The target was the transcriptional regulator MraZ from bacteria of the candidate phyla, and the sequence used may represent one domain of the protein. The site combined a β-strand surface with the neighbouring C-terminal helices.

Target sequence: MLIGQYETSISVKRRVAVPSKFRKILGKKLIIARFYEGCLVMVGASGWDKLVTRLGSKSQTVTASVRDTDRFILGSAFEAEPDNQGRIIIPSVLTDYASIKDKVIFIGLMDRVEIWDRDTWQTREKEIGEYAGYLLERIAKDHRS

Starting minibinder, 63 residues: MSEEDKERRRKARRLMKIVERELKKTDDPYERQRLLDILAMAYGFLESGFKSEKLLEILASMS

Backbone model:
Amino acid sequence: MLIGQYETSISVKRRVAVPSKFRKILGKKLIIARFYEGCLVMVGASGWDKLVTRLGSKSQTVTASVRDTDRFILGSAFEAEPDNQGRIIIPSVLTDYASIKDKVIFIGLMDRVEIWDRDTWQTREKEIGEYAGYLLERIAKDHRS
Amino acid sequence: MSEEDKERRRKARRLMKIVERELKKTDDPYERQRLLDILAMAYGFLESGFKSEKLLEILASMS
């Protein structure tokens, strides 16, 4: 199960260590691509097939411009294998897309990993915190009844 | 480990259980994404000690 949040540095040559927990699950052949909201997605070979199927399902109700966005995502796929130290080099086209500077966050989301610029992720954490507050309030009300 | 850290870990484990139960209740992909984000933050804290400022605020709000 791909789960957890791990911060690491990315070098000026775009070399980054993939968390060992994720490498053990994903295997040696990683696929990295652009993803929604300005992050990158990382999966294994079987996970890529499942991701492509899910994106096709989501685009069934959308305009041609959204289908072009799916091609932009799917067409950006890059295959990588970690080196002996568990590191990969992310192409500059992908780091530029995700605005990755010097630190990244790897986030496991059960069936995929997302890669975010650390500062961009910190901004998104505010939205997650608002939802968590809403959830906890709702749960507390339900248990009182 | 400090008493504060012990309490934070108890709350993080409780938060994970809450989120896991909520994930079983919903098929909405957007709500599932939000739940998975919370789960990833809590698990990252428990596994590696990574302390996001927002996670600590969430844990502090729990009774």

The binder's second helix supplied most of the starting interface, flanked by contacts from its first and third helices. All structures and outcomes described here came from structure prediction, and binding was never measured. Each design was made from, and compared with, the best one so far, termed the incumbent. Substituted positions always refer to the binder.

## Design 1

With Q to N at position 33, the design was predicted to bind about as well as the starting sequence, which remained the incumbent. The shorter amide in helix 2 gave up the hydrogen bond to target R112. Binder E31 also lost its salt bridge to target R138, while binder I18 gained contact with target L135, possibly in compensation.

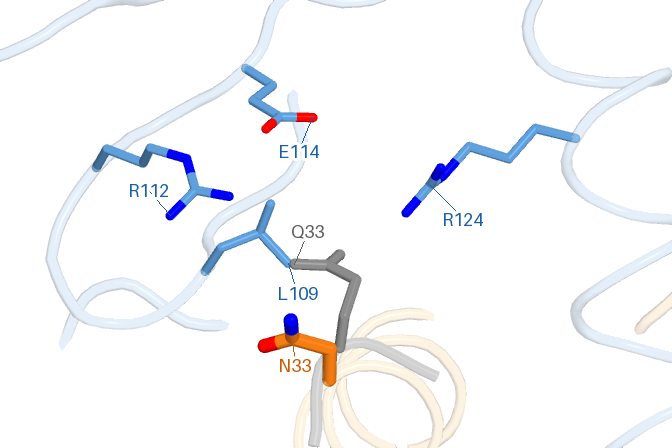
Q to N at position 33 near target L109, R112, E114 and R124, with the old side chain gray, the new one orange and target residues blue. Only one of the repeated predictions is pictured each time, with dashes for its possible hydrogen bonds; the discussion ignores those that don't recur across predictions.

## Design 2

Substituting E to I at position 22 and M to N at position 41 gave a poorer predicted binder, which was set aside. In helix 1, E22 had paired with target R138 and lain against L135 and I139; in helix 2, M41 had covered target E125 and I128. The variant could not be docked reliably, and either the lost charge or the lost nonpolar surface may have been responsible.

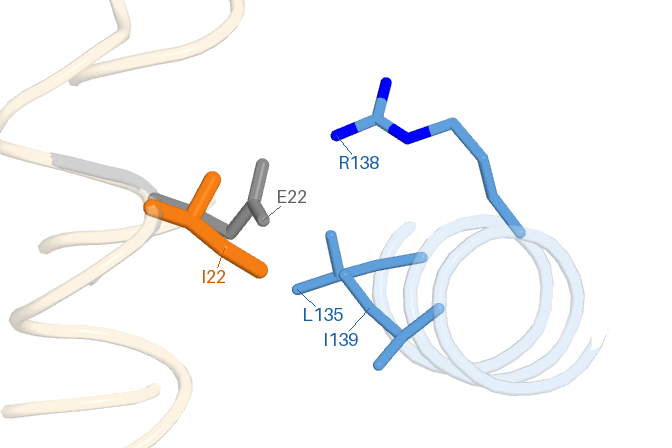
E to I at position 22, overlaid on the earlier design's pose, with target L135, R138 and I139.

## Design 3

A to L at position 40 underperformed in silico and was not kept. The alanine, in helix 2, had grazed target G4, Q5, I107 and G108. Leucine yielded no dependable binding mode, suggesting that the helix ran too close to the target's strands to admit a larger side chain.

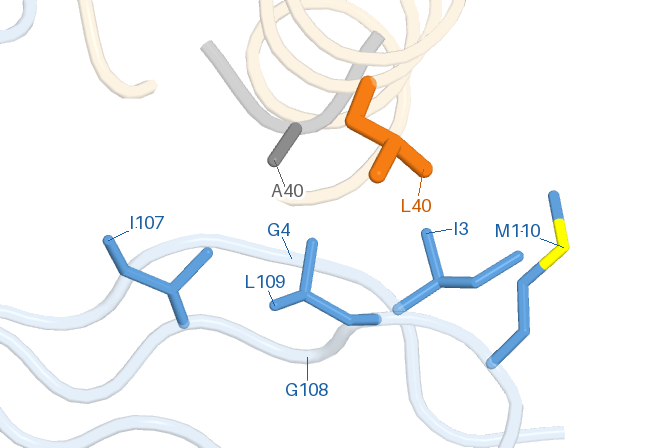
A to L at position 40, with target I3, G4, I107, G108, L109 and M110.

## Design 4

The design carrying R to W at position 21 and L to F at position 56 was expected to be a much stronger binder and became the incumbent. Neither position, in helices 1 and 3 respectively, held a persistent target contact before or after. Elsewhere, binder L15, E31 and A40 settled against target L136, Y131 and L109, respectively, while a few contacts lapsed, including E31's salt bridge. The aromatics may have acted through the binder's own fold, but their contributions could not be separated.

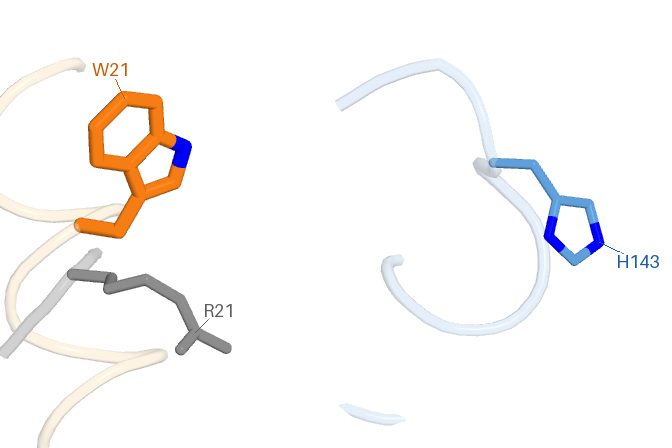
R to W at position 21, with target H143.

## Design 5

Combining R to M at position 34 with G to S at position 44, both in helix 2, produced a far poorer predicted binder, and the incumbent stood. Methionine extended the arginine's contact with target Y131 to E127 and I128. Serine hydrogen-bonded to the backbone of target Q5, which glycine had only skimmed. These local gains did not explain the decline, although several contacts disappeared elsewhere, including the hydrogen bond from binder E31 to target Y131.

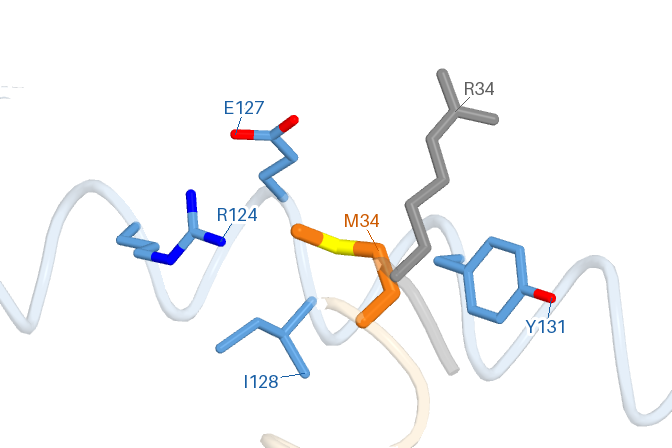
R to M at position 34, with target R124, E127, I128 and Y131.

## Design 6

Q to N at position 33, now in the W21/F56 background, was predicted to bind much worse and was discarded. The hydrogen bond to target R112 was again lost, this time along with the contact between binder A40 and target L109, and nothing was gained. The contrast with design 1 suggested that the cost of shortening this side chain depended on the rest of the binder.

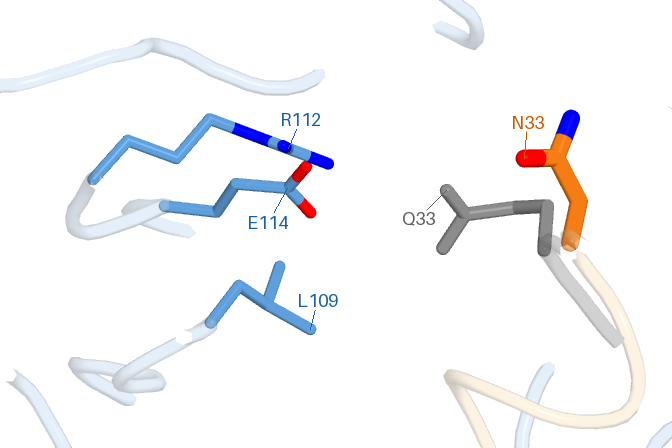
Q to N at position 33, with target L109, R112 and E114.

## Design 7

A much weaker binder was expected from S to N at position 48, so the incumbent was retained. Serine, in helix 2, had hydrogen-bonded to the backbone of target Q5 and rested against Y6; asparagine bonded to Y6 instead. Binder A40, Y43 and E47 lost contacts with target L109, M110 and I3, respectively, perhaps because the longer polar side chain nudged the helix.

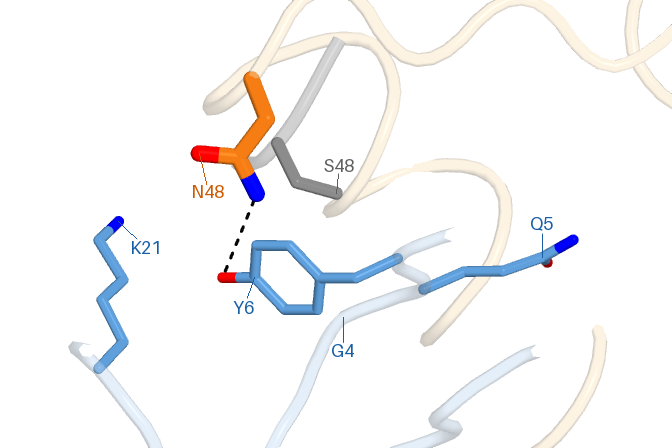
S to N at position 48, with target G4, Q5, Y6 and K21.

## Design 8

E to D at position 22 together with M to V at position 41 underperformed severely in silico and was dropped. No trustworthy complex emerged. Aspartate kept the charge but had less reach toward target R138, and valine was a shorter, less helix-friendly partner for target E125 and I128. As in design 2, either position could have been the cause.

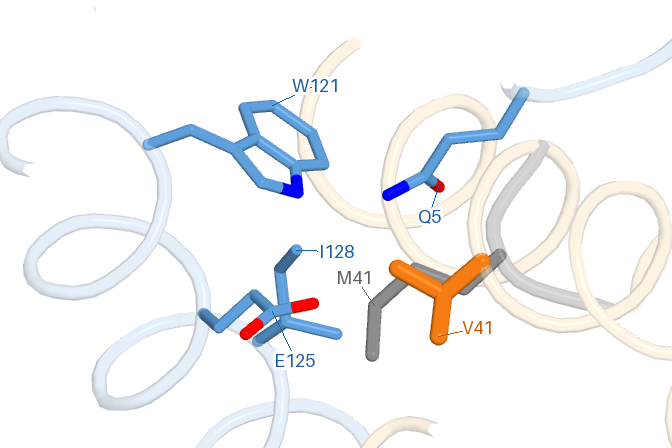
M to V at position 41, with target Q5, W121, E125 and I128.

## Design 9

With I to F at position 38, the design was predicted to bind far worse and was rejected. Isoleucine, in the middle of helix 2, had fitted against target Y131 and A132. The ring kept A132 and reached I128 and L135 but left Y131, and binder M62 lost contact with target L136. The extra bulk probably disturbed a close fit between the helices.

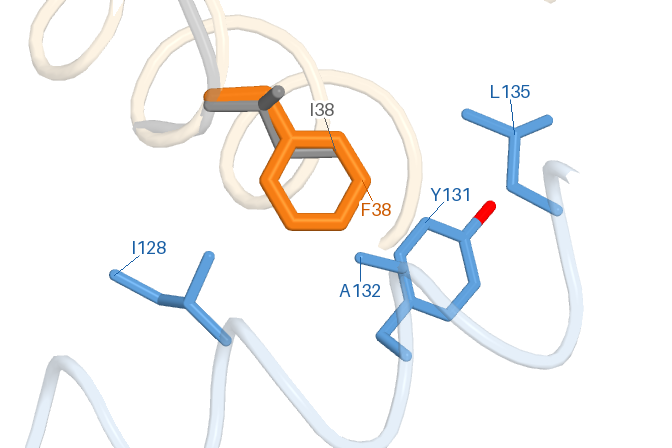
I to F at position 38, with target I128, Y131, A132 and L135.

## Design 10

F to S at position 50 made a much poorer predicted binder and was not carried forward. From the loop between helices 2 and 3, phenylalanine had covered target Q5 and I105. With serine, the binder's placement became uncertain, consistent with the ring anchoring this end of the interface.

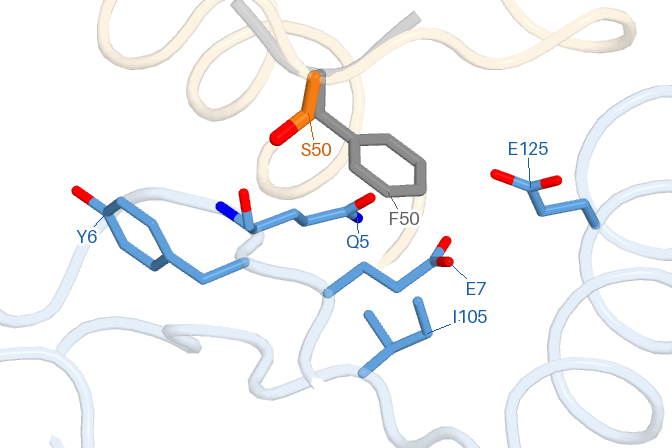
F to S at position 50, overlaid on the earlier design's pose, with target Q5, Y6, E7, I105 and E125.

## Design 11

The substitution I to G at position 58 was expected to give a far weaker binder, leaving the incumbent in place. Isoleucine, in helix 3, had filled the space over the small target residues G129 and A132. The variant had no well-defined docking arrangement. Glycine removed that nonpolar surface and may also have loosened the helix.

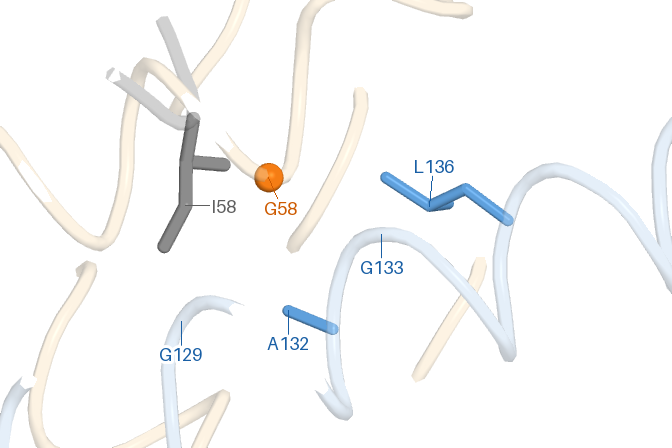
I to G at position 58, with target G129, A132, G133 and L136.

## Design 12

Pairing E to H at position 47 with I to T at position 58 led to much worse predicted binding, and neither was kept. E47, in helix 2, had formed a salt bridge with target K21 and touched I3, whereas histidine made no lasting contact. The smaller, more polar threonine retained target A132 but lost G129. Both losses were plausible contributors.

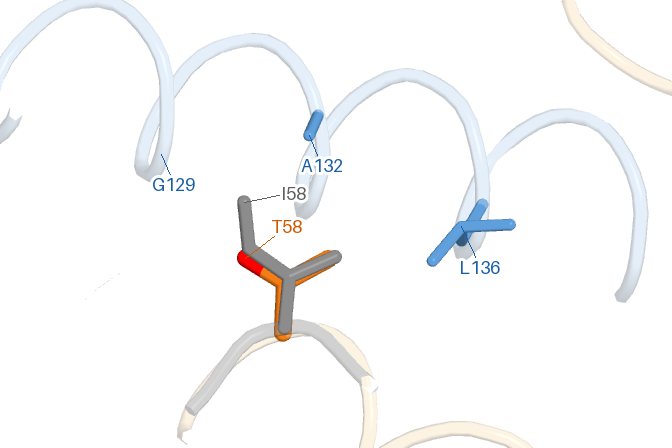
I to T at position 58, with target G129, A132 and L136.

## Design 13

D to Y at position 37 outperformed the incumbent in silico and replaced it. Aspartate, in helix 2, had formed a salt bridge with target R124 and touched I128. Tyrosine reached a largely hydrophobic pocket of target I107, L109, W121 and I128 and hydrogen-bonded to E114. Burying a ring while satisfying its hydroxyl apparently outweighed the lost ion pair. Binder A40 also traded target L109 for I3, so losing that L109 contact was not necessarily harmful.

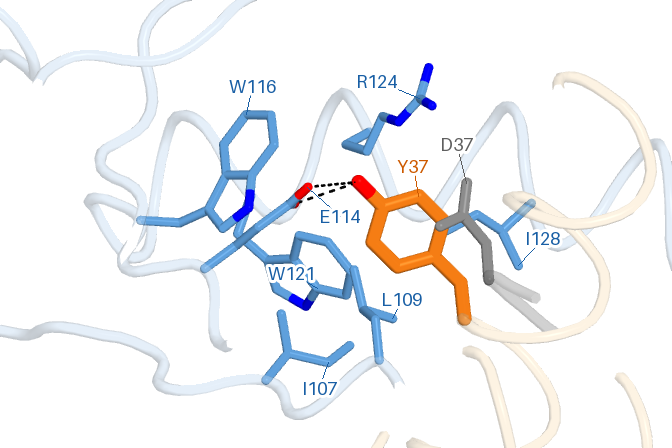
D to Y at position 37, with target I107, L109, E114, W116, W121, R124 and I128.

## Design 14

R to M at position 34, introduced alone, gave a better predicted binder and the next incumbent. Arginine had touched only target Y131, while the flexible, nonpolar methionine spread across E127, I128 and Y131. Binder Y30 and Y37 gained hydrogen bonds to target E127 and R124, respectively, although binder E31 lost its bond to target Y131. This pointed to S44 as the likely liability in design 5, with the caveat that Y37 had been absent then.

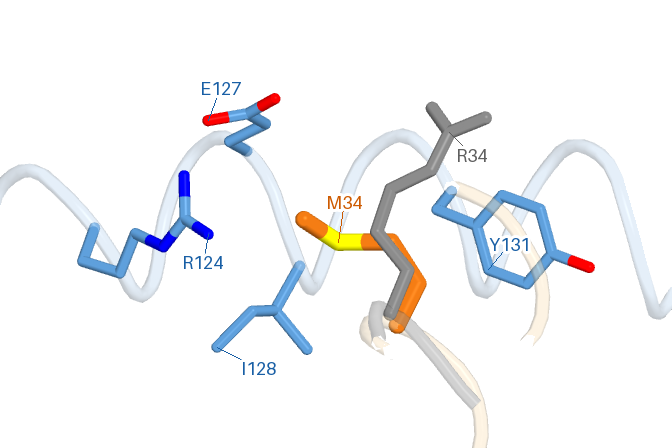
R to M at position 34, with target R124, E127, I128 and Y131.

## Design 15

The design with M to S at position 41 and I to K at position 58 was expected to be a far weaker binder and was abandoned. M41 had by now only brushed target Q5, E125 and I128, and serine kept just the faint Q5 contact. Lysine lay over target G129 and G133 instead of G129 and A132, bringing a charge to a nonpolar patch. Binder I38 also lost target Y131. The two substitutions' effects could not be disentangled.

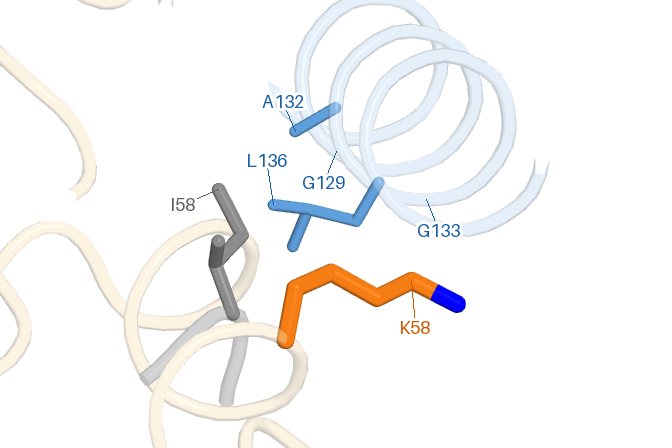
I to K at position 58, with target G129, A132, G133 and L136.

## Design 16

Predicted binding was essentially unchanged by S to N at position 52, and the incumbent stayed. This loop residue kept its hydrogen bond to target E125 and added one to Q5, while binder Y37 lost its bond to target R124. Either small polar side chain seemed adequate here.

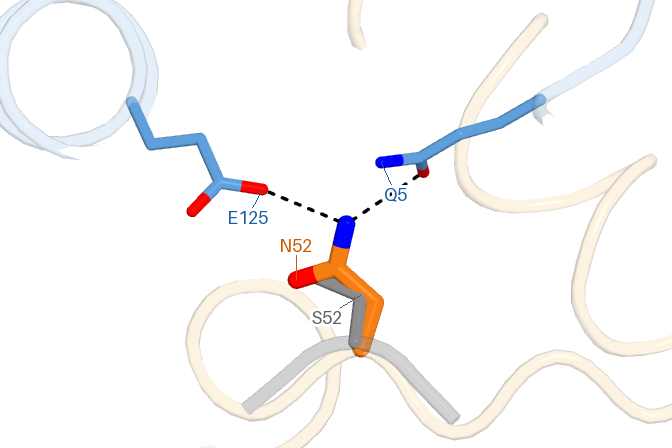
S to N at position 52, with target Q5 and E125.

## Design 17

S to V at position 48 performed comparably in silico and was not adopted. Valine exchanged the serine's hydrogen bond to target Y6 for nonpolar contact with the same residue. Taken with design 7, which had a different background, this suggested that compactness mattered more here than hydrogen bonding.

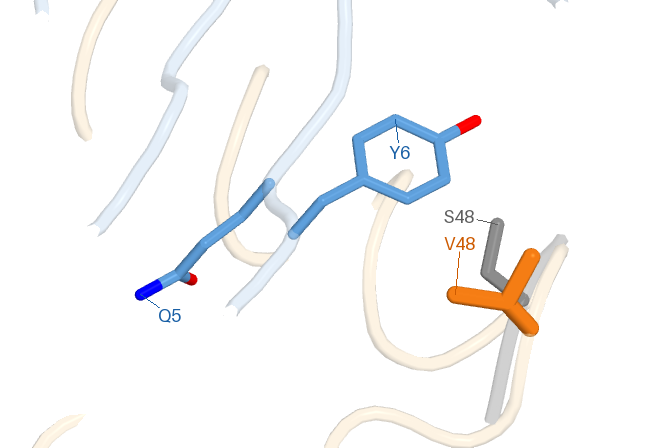
S to V at position 48, with target Q5 and Y6.

## Design 18

With L to E at position 15 and S to A at position 61, the design was predicted to bind worse and was passed over. Both original residues, in helices 1 and 3, had lightly touched target L136; alanine still did, but glutamate did not. New bonds from binder E31 to target R138 and between the backbones of binder A40 and target Q5 did not compensate. A charge near L136 may have been unfavourable, although this was not tested alone.

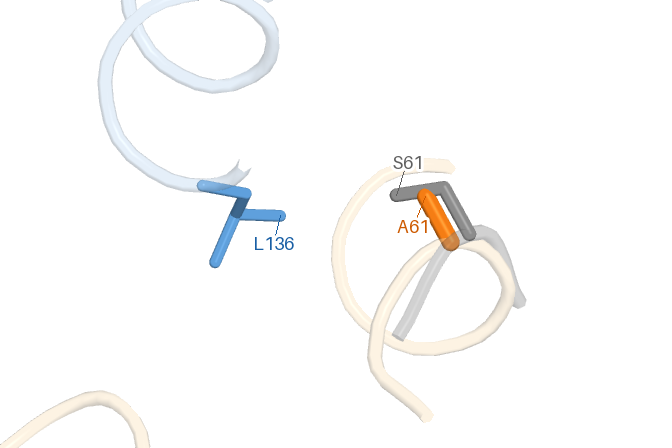
S to A at position 61, with target L136.

## Design 19

P to E at position 29 plus Y to R at position 37 gave an equivalent predicted binder, so the incumbent was kept. Position 29, in helix 2, stayed clear of the target. Arginine lay along target I107, L109, W121 and I128 much as tyrosine had, and formed a salt bridge with E114. That pairing may have been offset by the nearby positive charge of target R112 and the lost bond to R124.

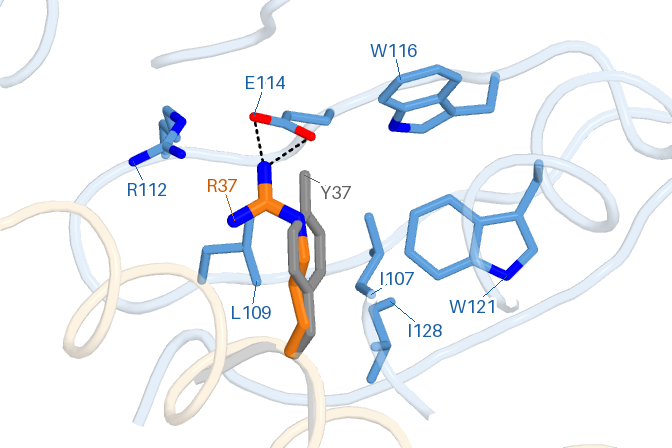
Y to R at position 37, with target I107, L109, R112, E114, W116, W121 and I128.

## Final design and target preferences

The best design overall was design 14, which carried W21, M34, Y37 and F56. It was predicted to bind far better than the starting sequence, with a confidently modelled interface.

Final sequence: MSEEDKERRRKARRLMKIVEWELKKTDDPYERQMLLYILAMAYGFLESGFKSEKLFEILASMS

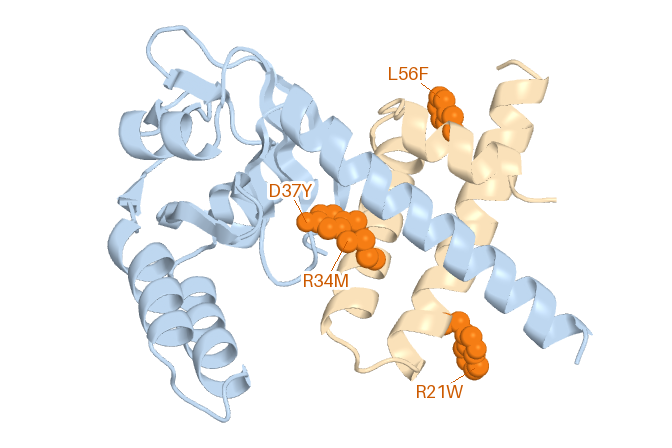
The final complex, with the target pale blue, the binder pale orange and the side chains that differ from the start shown as orange spheres.

The predictions favoured an interface centred on binder helix 2. Position 37 called for a long side chain able to lie against target I107, L109, W121 and I128 and offer a polar tip to E114; tyrosine did so, and arginine appeared comparable when tested with E29. Methionine suited position 34, over target E127, I128 and Y131, and isoleucine suited position 38, against Y131 and A132. Around this core, the models favoured F50 on the target's strands and I58 over target G129 and A132. The aromatic pair W21 and F56 helped without steadily touching the target.

Positions facing the strands did best when small: alanine at 40, probably glycine at 44, and serine or valine at 48. Binder E22 and E47 supplied salt bridges to target R138 and K21, and were worth retaining along with M41 and L15, though each was changed only alongside another substitution. The predictions argued against added bulk at 38 or 40, asparagine at 48, small or polar residues at 50 or 58 and, in one of two backgrounds, shortening Q33. Well-fitted nonpolar surface was generally a better guide to predicted binding than an added hydrogen bond.